# Substitutions in a minibinder against an ImmA/IrrE family metallo-endopeptidase

The target is an ImmA/IrrE family metallo-endopeptidase from a Chloroflexota bacterium.

Target sequence: MLHGRARAIEVWRSHHLSIPVDLQRLVSDLELEIVLFPFKGRVNEMIVGETIGLRPGLPRPWFRWFVAHAVGHYVMHVGSTFELEPWQWVNRARDEWQAEEFAACLLGGPDGWSYSARRLGIPDEKYLLVQKLTGPGG

Starting binder: SPDEELNQAIIEEVLASGGNVDVLMEALAEQVSRGQAEAALEAIGRFLEQNPDAAREVVDAVEKTKNVKIKFARLNYLSQQ

Computed backbone of the complex, before any changes:
């Protein structure tokens, strides 16, 4: 089982999530804060400590995706060397892939493959990833 | 541009005050609130190039700040380099 997927399943169960995932309740349960921040370039989201920064004006499916993605970083990449300059680690391909897996499996849940992208509240661009990671063979 | 002129004025004020780090941090927080954090951080970079004796104090203050928006701005700026 992939690490991001495994962690998402644990969070799904321990916080009693259901489709569509109530991200506000999850963020509250984890004692995280969401703030809007006018990032430049292609950055849409960052997390520092317990604060998730999101670019203003994101379409709702992308807002949900980036919140879930940031939660993935929080539960998997927090604590040990967070203060080891997150600016050095933001480009690590492994950590980003794990956070992508986490977001897909968190927002899709155990049966995400059987729902439309609209019902899941995810971007259309992420639907194939959710189907792959939450499919019957998974 | 008006943002570049404002940021340069802030740096000049800090230099005139003898490099007071508290004044710099207040000015940076103000620019972050205005959405001008990238320009402010770039101006600080130019300041440090010309004032290496003050660099340690300024770098320490920025890295130790509790202001999460300043942290976002710094990380965003570095990601664009």
């Amino acid at each position: 089982m992939l690490h991001g997927r495994a962690r998402a399943i644990e969070v799904w169960r321990s916080h009693h999530l259901s489709i569509p995932v109530d991200l506000q309740r999850l963020v509250s349960d984890l004692e995280l804060e969401i703030v809007l921040f006018p990032f430049k370039g292609r950055v849409n989201e960052m997390i520092v400590g317990e604060t998730i920064g999101l670019r203003p004006g994101l379409p709702r499916p992308w807002f949900r995706w980036f919140v879930a993605h940031a939660v993935g970083h929080y539960v998997m990449h927090v604590g040990s060397t967070f203060e080891l300059e997150p600016w050095q680690w933001v480009n690590r391909a492994r950590d980003e892939w794990q956070a992508e897996e986490f977001a897909a499996c968190l927002l899709g849940g155990p049966d995400g493959w059987s729902y439309s992208a609209r019902r899941l509240g995810i971007p259309d661009e992420k639907y194939l990833l959710v189907q792959k990671l939450t499919g019957p063979g998974g | 541009s008006p943002d570049e002129e404002l940021n340069q004025a802030i740096i000049e004020e800090v230099l005139a005050s003898g490099g007071n780090v508290d004044v710099l941090m207040e000015a940076l927080a103000e620019q972050v609130s205005r959405g001008q954090a990238e320009a402010a951080l770039e101006a600080i970079g130019r300041f440090l190039e010309q004032n290496p004796d003050a660099a340690r104090e300024v770098v320490d203050a920025v890295e130790k700040t509790k202001n999460v928006k300043i942290k976002f701005a710094r990380l965003n700026y570095l990601s664009q380099q």

All structures here are computed, and the effect of each substitution is inferred from those predictions rather than measured.

## Lys69Phe and Phe72Ile

What happens when the binder takes Lys69Phe and Phe72Ile together?

This mutant is expected to reduce affinity sharply. In the starting binder's fifth helix, Lys69 rests on target Phe37, while Phe72 lies against target Phe37, Phe39, Met46, Val48, Thr51 and Gly53. No reliable binding pose emerges for the mutant. Isoleucine may be too small to cover that largely nonpolar patch, though either substitution could be responsible.

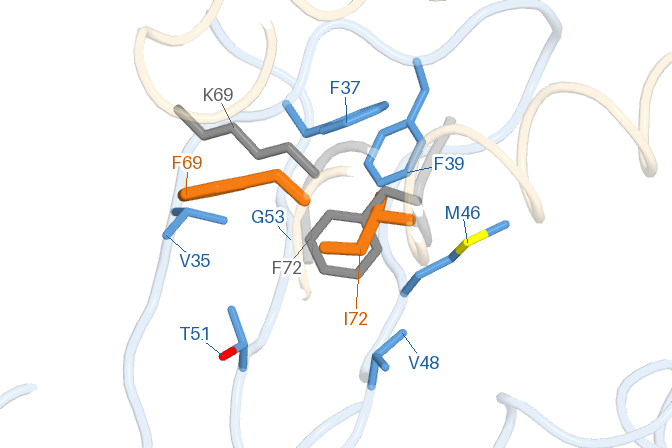
Lys69Phe and Phe72Ile near target Phe37, Phe39 and Met46, with old side chains gray, new ones orange and target residues blue. Dashes in these pictures mark polar contacts in a single prediction; a bond that most other predictions lack is treated as absent in the text.

## Phe72Asp and Arg74Lys

How does the binder fare with Phe72Asp and Arg74Lys?

Predicted affinity drops steeply, and the binder's placement becomes uncertain. Arg74 has no stable target contact to lose, and lysine keeps its charge. Aspartate is the likelier cause, since burying a carboxylate among nonpolar groups is costly.

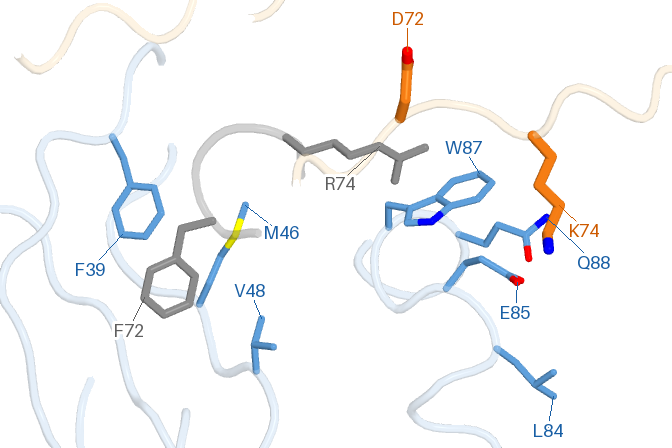
Phe72Asp and Arg74Lys, overlaid on the earlier pose near target Phe39, Met46 and Trp87.

## Leu41Arg and Val59Ser

What do Leu41Arg in helix 3 and Val59Ser in helix 4 do?

The pair is expected to enhance affinity greatly and becomes the current lead. Neither original residue holds a steady target contact, nor does Ser59. Arg41, however, hydrogen-bonds to the backbone of target Pro38 and lies along target Lys40. Its length and hydrogen-bond donors suit an exposed loop backbone.

Elsewhere, binder Arg74 gains a salt bridge to target Glu83, Leu75 meets that same glutamate, and Ser79 meets target Phe82. Arg41 offers the most direct explanation, but neither substitution is tested alone.

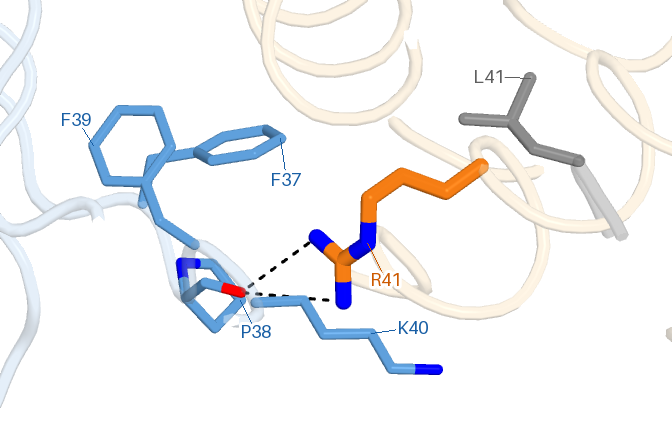
Leu41Arg beside target Phe37, Pro38, Phe39 and Lys40.

## Leu75Lys and Gln80Ser

How does the current lead respond to Leu75Lys and Gln80Ser?

A large loss of affinity is predicted. In the lead, Leu75 touches target Met46, Ser80 and Glu83, and binder Gln80 touches target Lys40. The mutant has no dependable pose. A charge may sit poorly beside the methionine, and serine may fall short of the lysine.

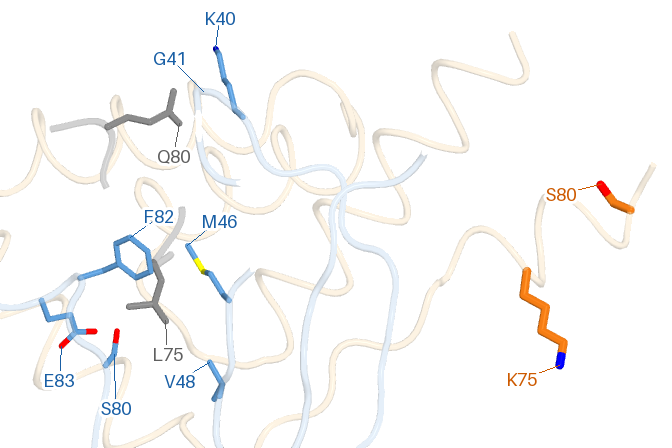
Leu75Lys and Gln80Ser, overlaid on the earlier pose near target Lys40, Met46 and Glu83.

## Lys71Gln and Ala73Ile

What follows from Lys71Gln and Ala73Ile in helix 5?

This mutant is expected to reduce affinity substantially. Gln71 keeps the lysine's contact with target Val48, and Ile73 presses on target Phe37, which alanine only grazes. Binder Glu63 also approaches target Glu83, a possible repulsion. The contacts do not clearly explain so large a loss.

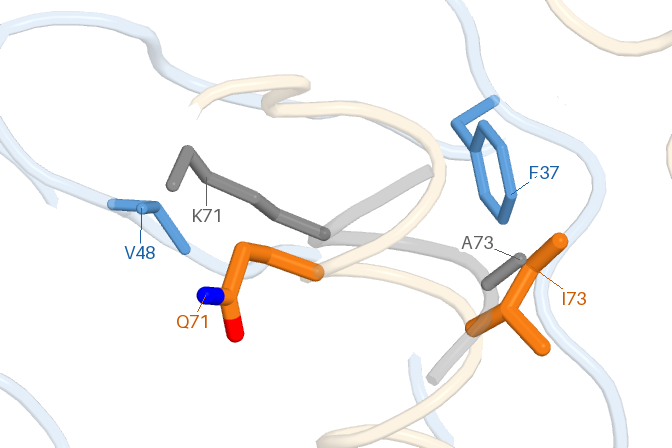
Lys71Gln and Ala73Ile with target Val48 and Phe37.

## Val68Ala and Asn76Gln

What is the effect of Val68Ala with Asn76Gln?

Modelled affinity falls a long way, and no clear pose remains. In the lead, Val68 covers target Val48 and Thr51, while Asn76 nestles against target Phe39 and Lys40 and hydrogen-bonds to the Lys40 backbone. Alanine offers less nonpolar surface, and glutamine's extra methylene could misplace the amide.

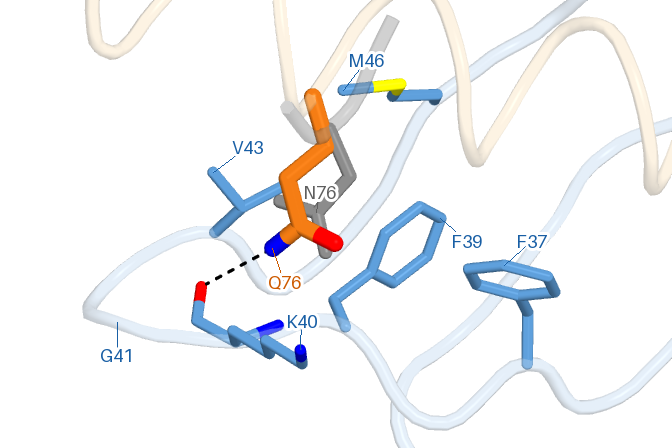
Asn76Gln near target Phe39, Lys40 and Gly41.

## Phe72Lys and Gln80Glu

Where do Phe72Lys and Gln80Glu leave the binder?

They are expected to reduce affinity severely, leaving the complex poorly defined. Glutamate could in principle pair with target Lys40, which Gln80 touches. Any such benefit is probably outweighed by putting a flexible, charged lysine on the nonpolar patch under Phe72.

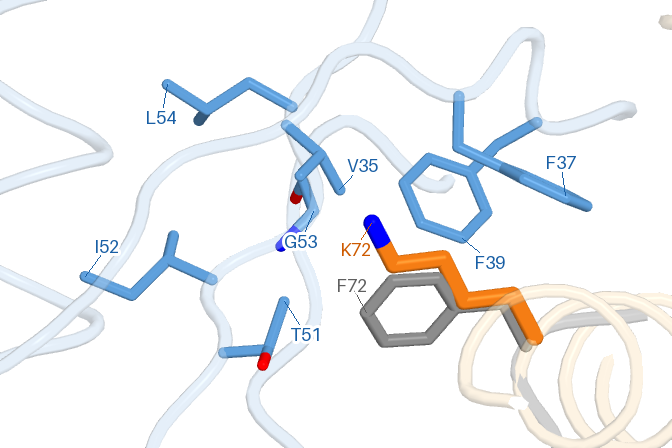
Phe72Lys, overlaid on the earlier pose near target Phe37, Phe39 and Thr51.

## Ala37Trp and Phe72Trp

What happens with two tryptophans, Ala37Trp and Phe72Trp?

The prediction is much weaker binding, without a trustworthy pose. Binder Ala37, in helix 3, sits against target Phe37 and Pro38, where a bulky ring may not fit. Trp72 remains aromatic but could overfill the space phenylalanine occupies.

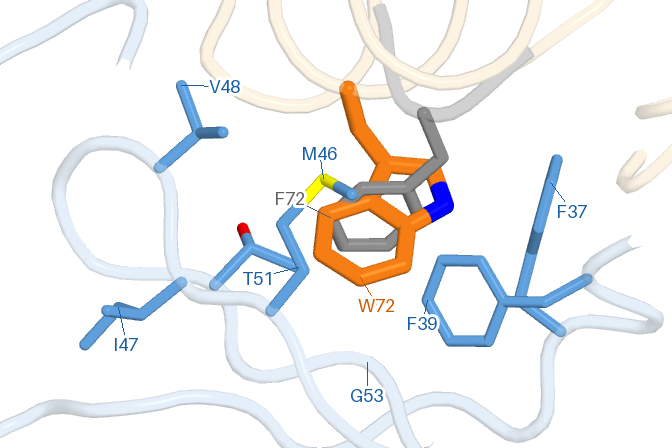
Phe72Trp among target Phe37, Phe39, Met46 and Val48.

## Leu78Phe

What does Leu78Phe do on its own?

It is expected to reduce affinity, though less drastically than the previous mutant. Leu78 touches target Trp87 in the starting design but has no steady partner in the current lead, and phenylalanine finds none either. Neighboring Ser79 loses its contact with target Phe82, suggesting that the ring disturbs the end of the helix.

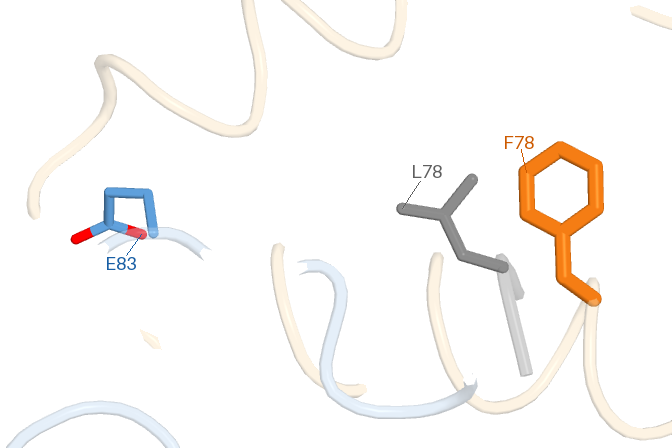
Leu78Phe with target Glu83.

## Phe72Trp and Asn76Gly

How does Phe72Trp fare alongside Asn76Gly?

Computed affinity is far below the lead's, and the binder has no settled placement. Beyond the possible crowding from tryptophan, glycine removes the side chain that meets target Phe39 and Lys40 and tends to destabilize helices. Their shares of the loss cannot be separated.

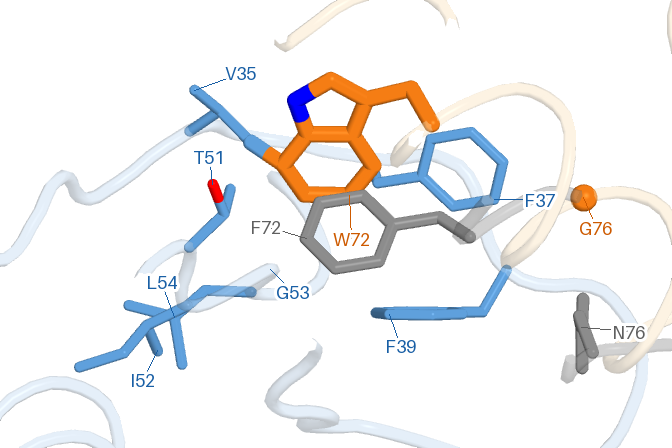
Phe72Trp and Asn76Gly near target Phe37, Phe39 and Gly53.

## Leu75Ile and Ser79Thr

What comes of Leu75Ile and Ser79Thr?

These substitutions are expected to reduce affinity markedly. The lead's contacts, Leu75 with target Met46, Ser80 and Glu83 and Ser79 with target Phe82, give way to an uncertain pose. Both new residues branch at the beta carbon, which may strain the helix. With Leu75Lys also in a weaker mutant, leucine's particular shape may matter.

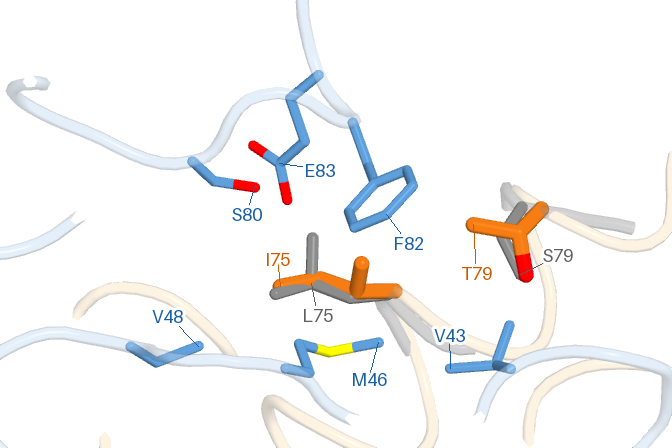
Leu75Ile and Ser79Thr near target Met46, Phe82 and Glu83.

## Glu38Tyr and Phe72Ile

What results when Glu38Tyr accompanies Phe72Ile?

Again, predicted affinity plunges and no convincing pose is found. Binder Glu38, in helix 3, only brushes target Lys40, so there is little contact to lose there. Isoleucine at 72 now appears in two much weaker mutants with different partners, pointing toward loss of the ring.

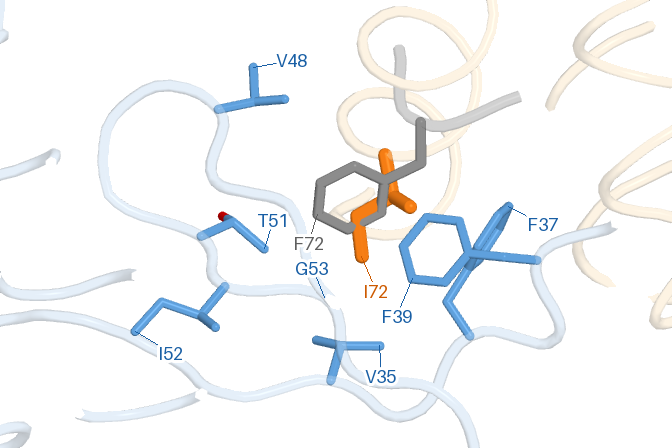
Phe72Ile near target Phe37, Phe39 and Val48.

## Val32Met and Lys64Ala

What do Val32Met in helix 2 and Lys64Ala in helix 4 bring?

This mutant is expected to enhance affinity and takes over as the current lead. Val32 has no steady target contact, whereas the longer methionine just reaches target Phe37, a suitable partner for its nonpolar side chain. Binder Glu38 also gains contact with target Pro38. Position 64 has no stable partner before or after, though alanine could favor the helix. Either substitution may contribute.

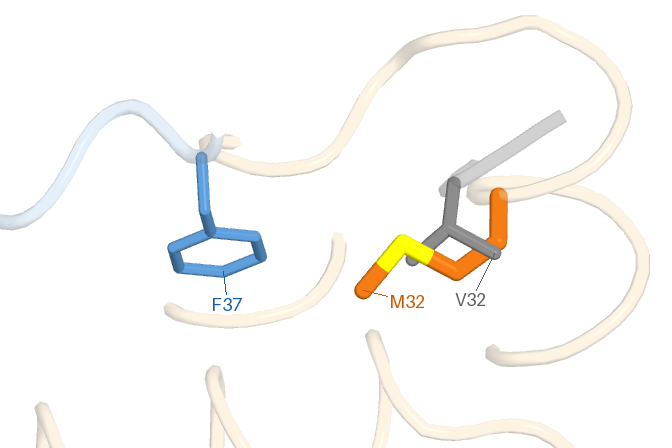
Val32Met with target Phe37.

## Glu63Met and Ala73Val

How does the current lead take Glu63Met and Ala73Val?

A steep decline in affinity is predicted. Met63 lightly touches target Phe82 and Glu83, where glutamate has no steady contact. Val73 packs against target Phe37 more than alanine does, but binder Glu38 loses target Pro38. Both mutants with a larger, branched residue at 73 fare poorly, so bulk there may wedge the binder out of position, although neither isolates it.

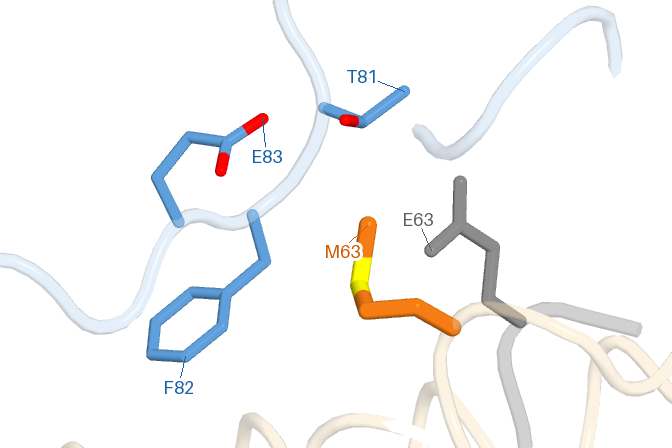
Glu63Met beside target Thr81, Phe82 and Glu83.

## Arg74Tyr

What does Arg74Tyr change by itself?

It is expected to enhance affinity, making this mutant the current lead. Arg74 no longer holds its earlier salt bridge or any other steady target contact, while tyrosine settles against target Phe82. The gain belongs to this single substitution and plausibly comes from aromatic packing.

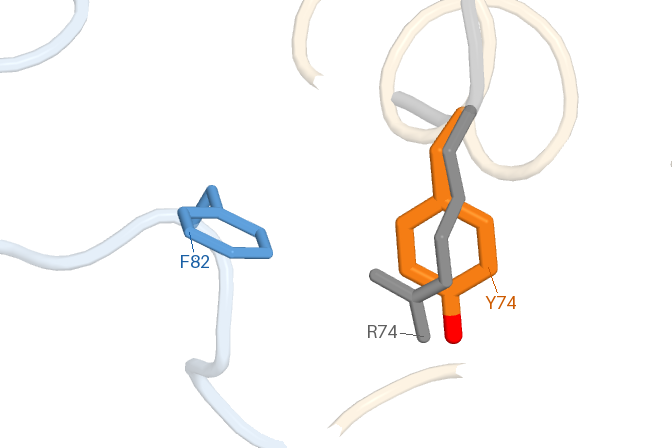
Arg74Tyr with target Phe82.

## Phe72Tyr and Asn76Glu

What is the effect of Phe72Tyr with Asn76Glu?

The pair is expected to reduce affinity greatly, and no reliable pose results. Tyrosine adds a hydroxyl that may find no room or partner on the patch Phe72 covers. Glutamate lacks the amide donor that asparagine can offer the backbone of target Lys40. Either could account for the loss.

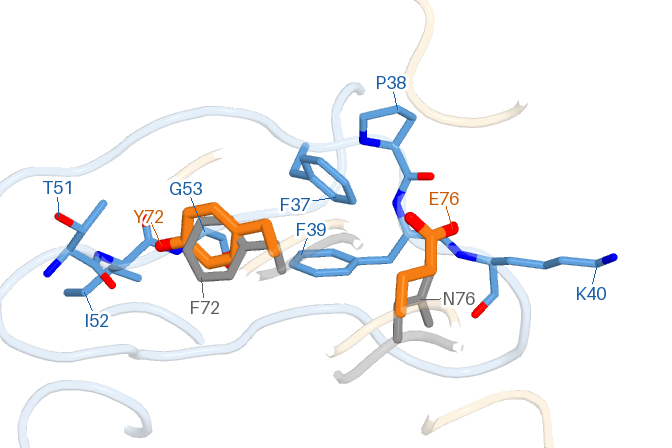
Phe72Tyr and Asn76Glu, overlaid on the earlier pose near target Phe37, Phe39 and Lys40.

## The resulting design

The best design carries Val32Met, Leu41Arg, Val59Ser, Lys64Ala and Arg74Tyr. Its interface is modelled with confidence, and its predicted affinity is far above that of the starting binder.

Final binder: SPDEELNQAIIEEVLASGGNVDVLMEALAEQMSRGQAEAAREAIGRFLEQNPDAAREVSDAVEATKNVKIKFAYLNYLSQQ

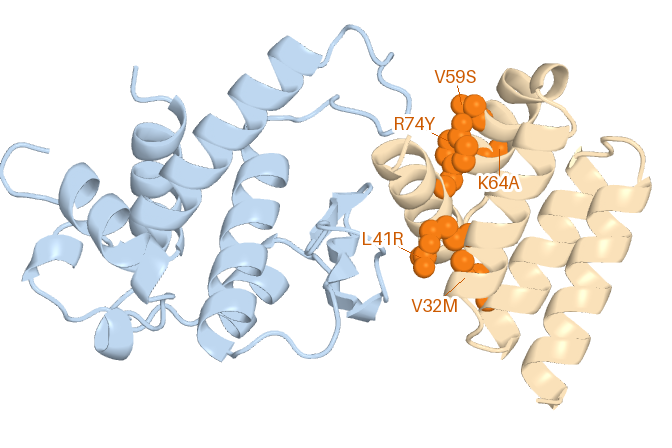
The final complex, with the target pale blue, the binder pale orange and the substituted side chains as orange spheres.

## What this target wants from a binder

The predictions favor phenylalanine at binder position 72, covering target Phe37, Phe39, Met46, Val48, Thr51 and Gly53. Around it, they favor keeping nonpolar Val68 on target Thr51, Leu75 on target Met46 and Phe82, and the long side chains of Lys69 and Lys71 on target Phe37 and Val48, respectively.

Along the target's Pro38 to Lys40 loop, the favored side chains can hydrogen-bond to backbone: binder Arg41 to Pro38, and Asn76 and Gln80 to Lys40. At the edges, the predictions favor methionine at 32 against target Phe37 and tyrosine at 74 against target Phe82, which binder Val62 and Glu63 also touch.

They disfavor replacing Phe72, even with another aromatic, as well as changing Leu75 or Asn76, enlarging Ala37 or Ala73, and placing phenylalanine at 78. Apart from position 78, these cautions rest on paired substitutions, and the most consistent support is for keeping Phe72.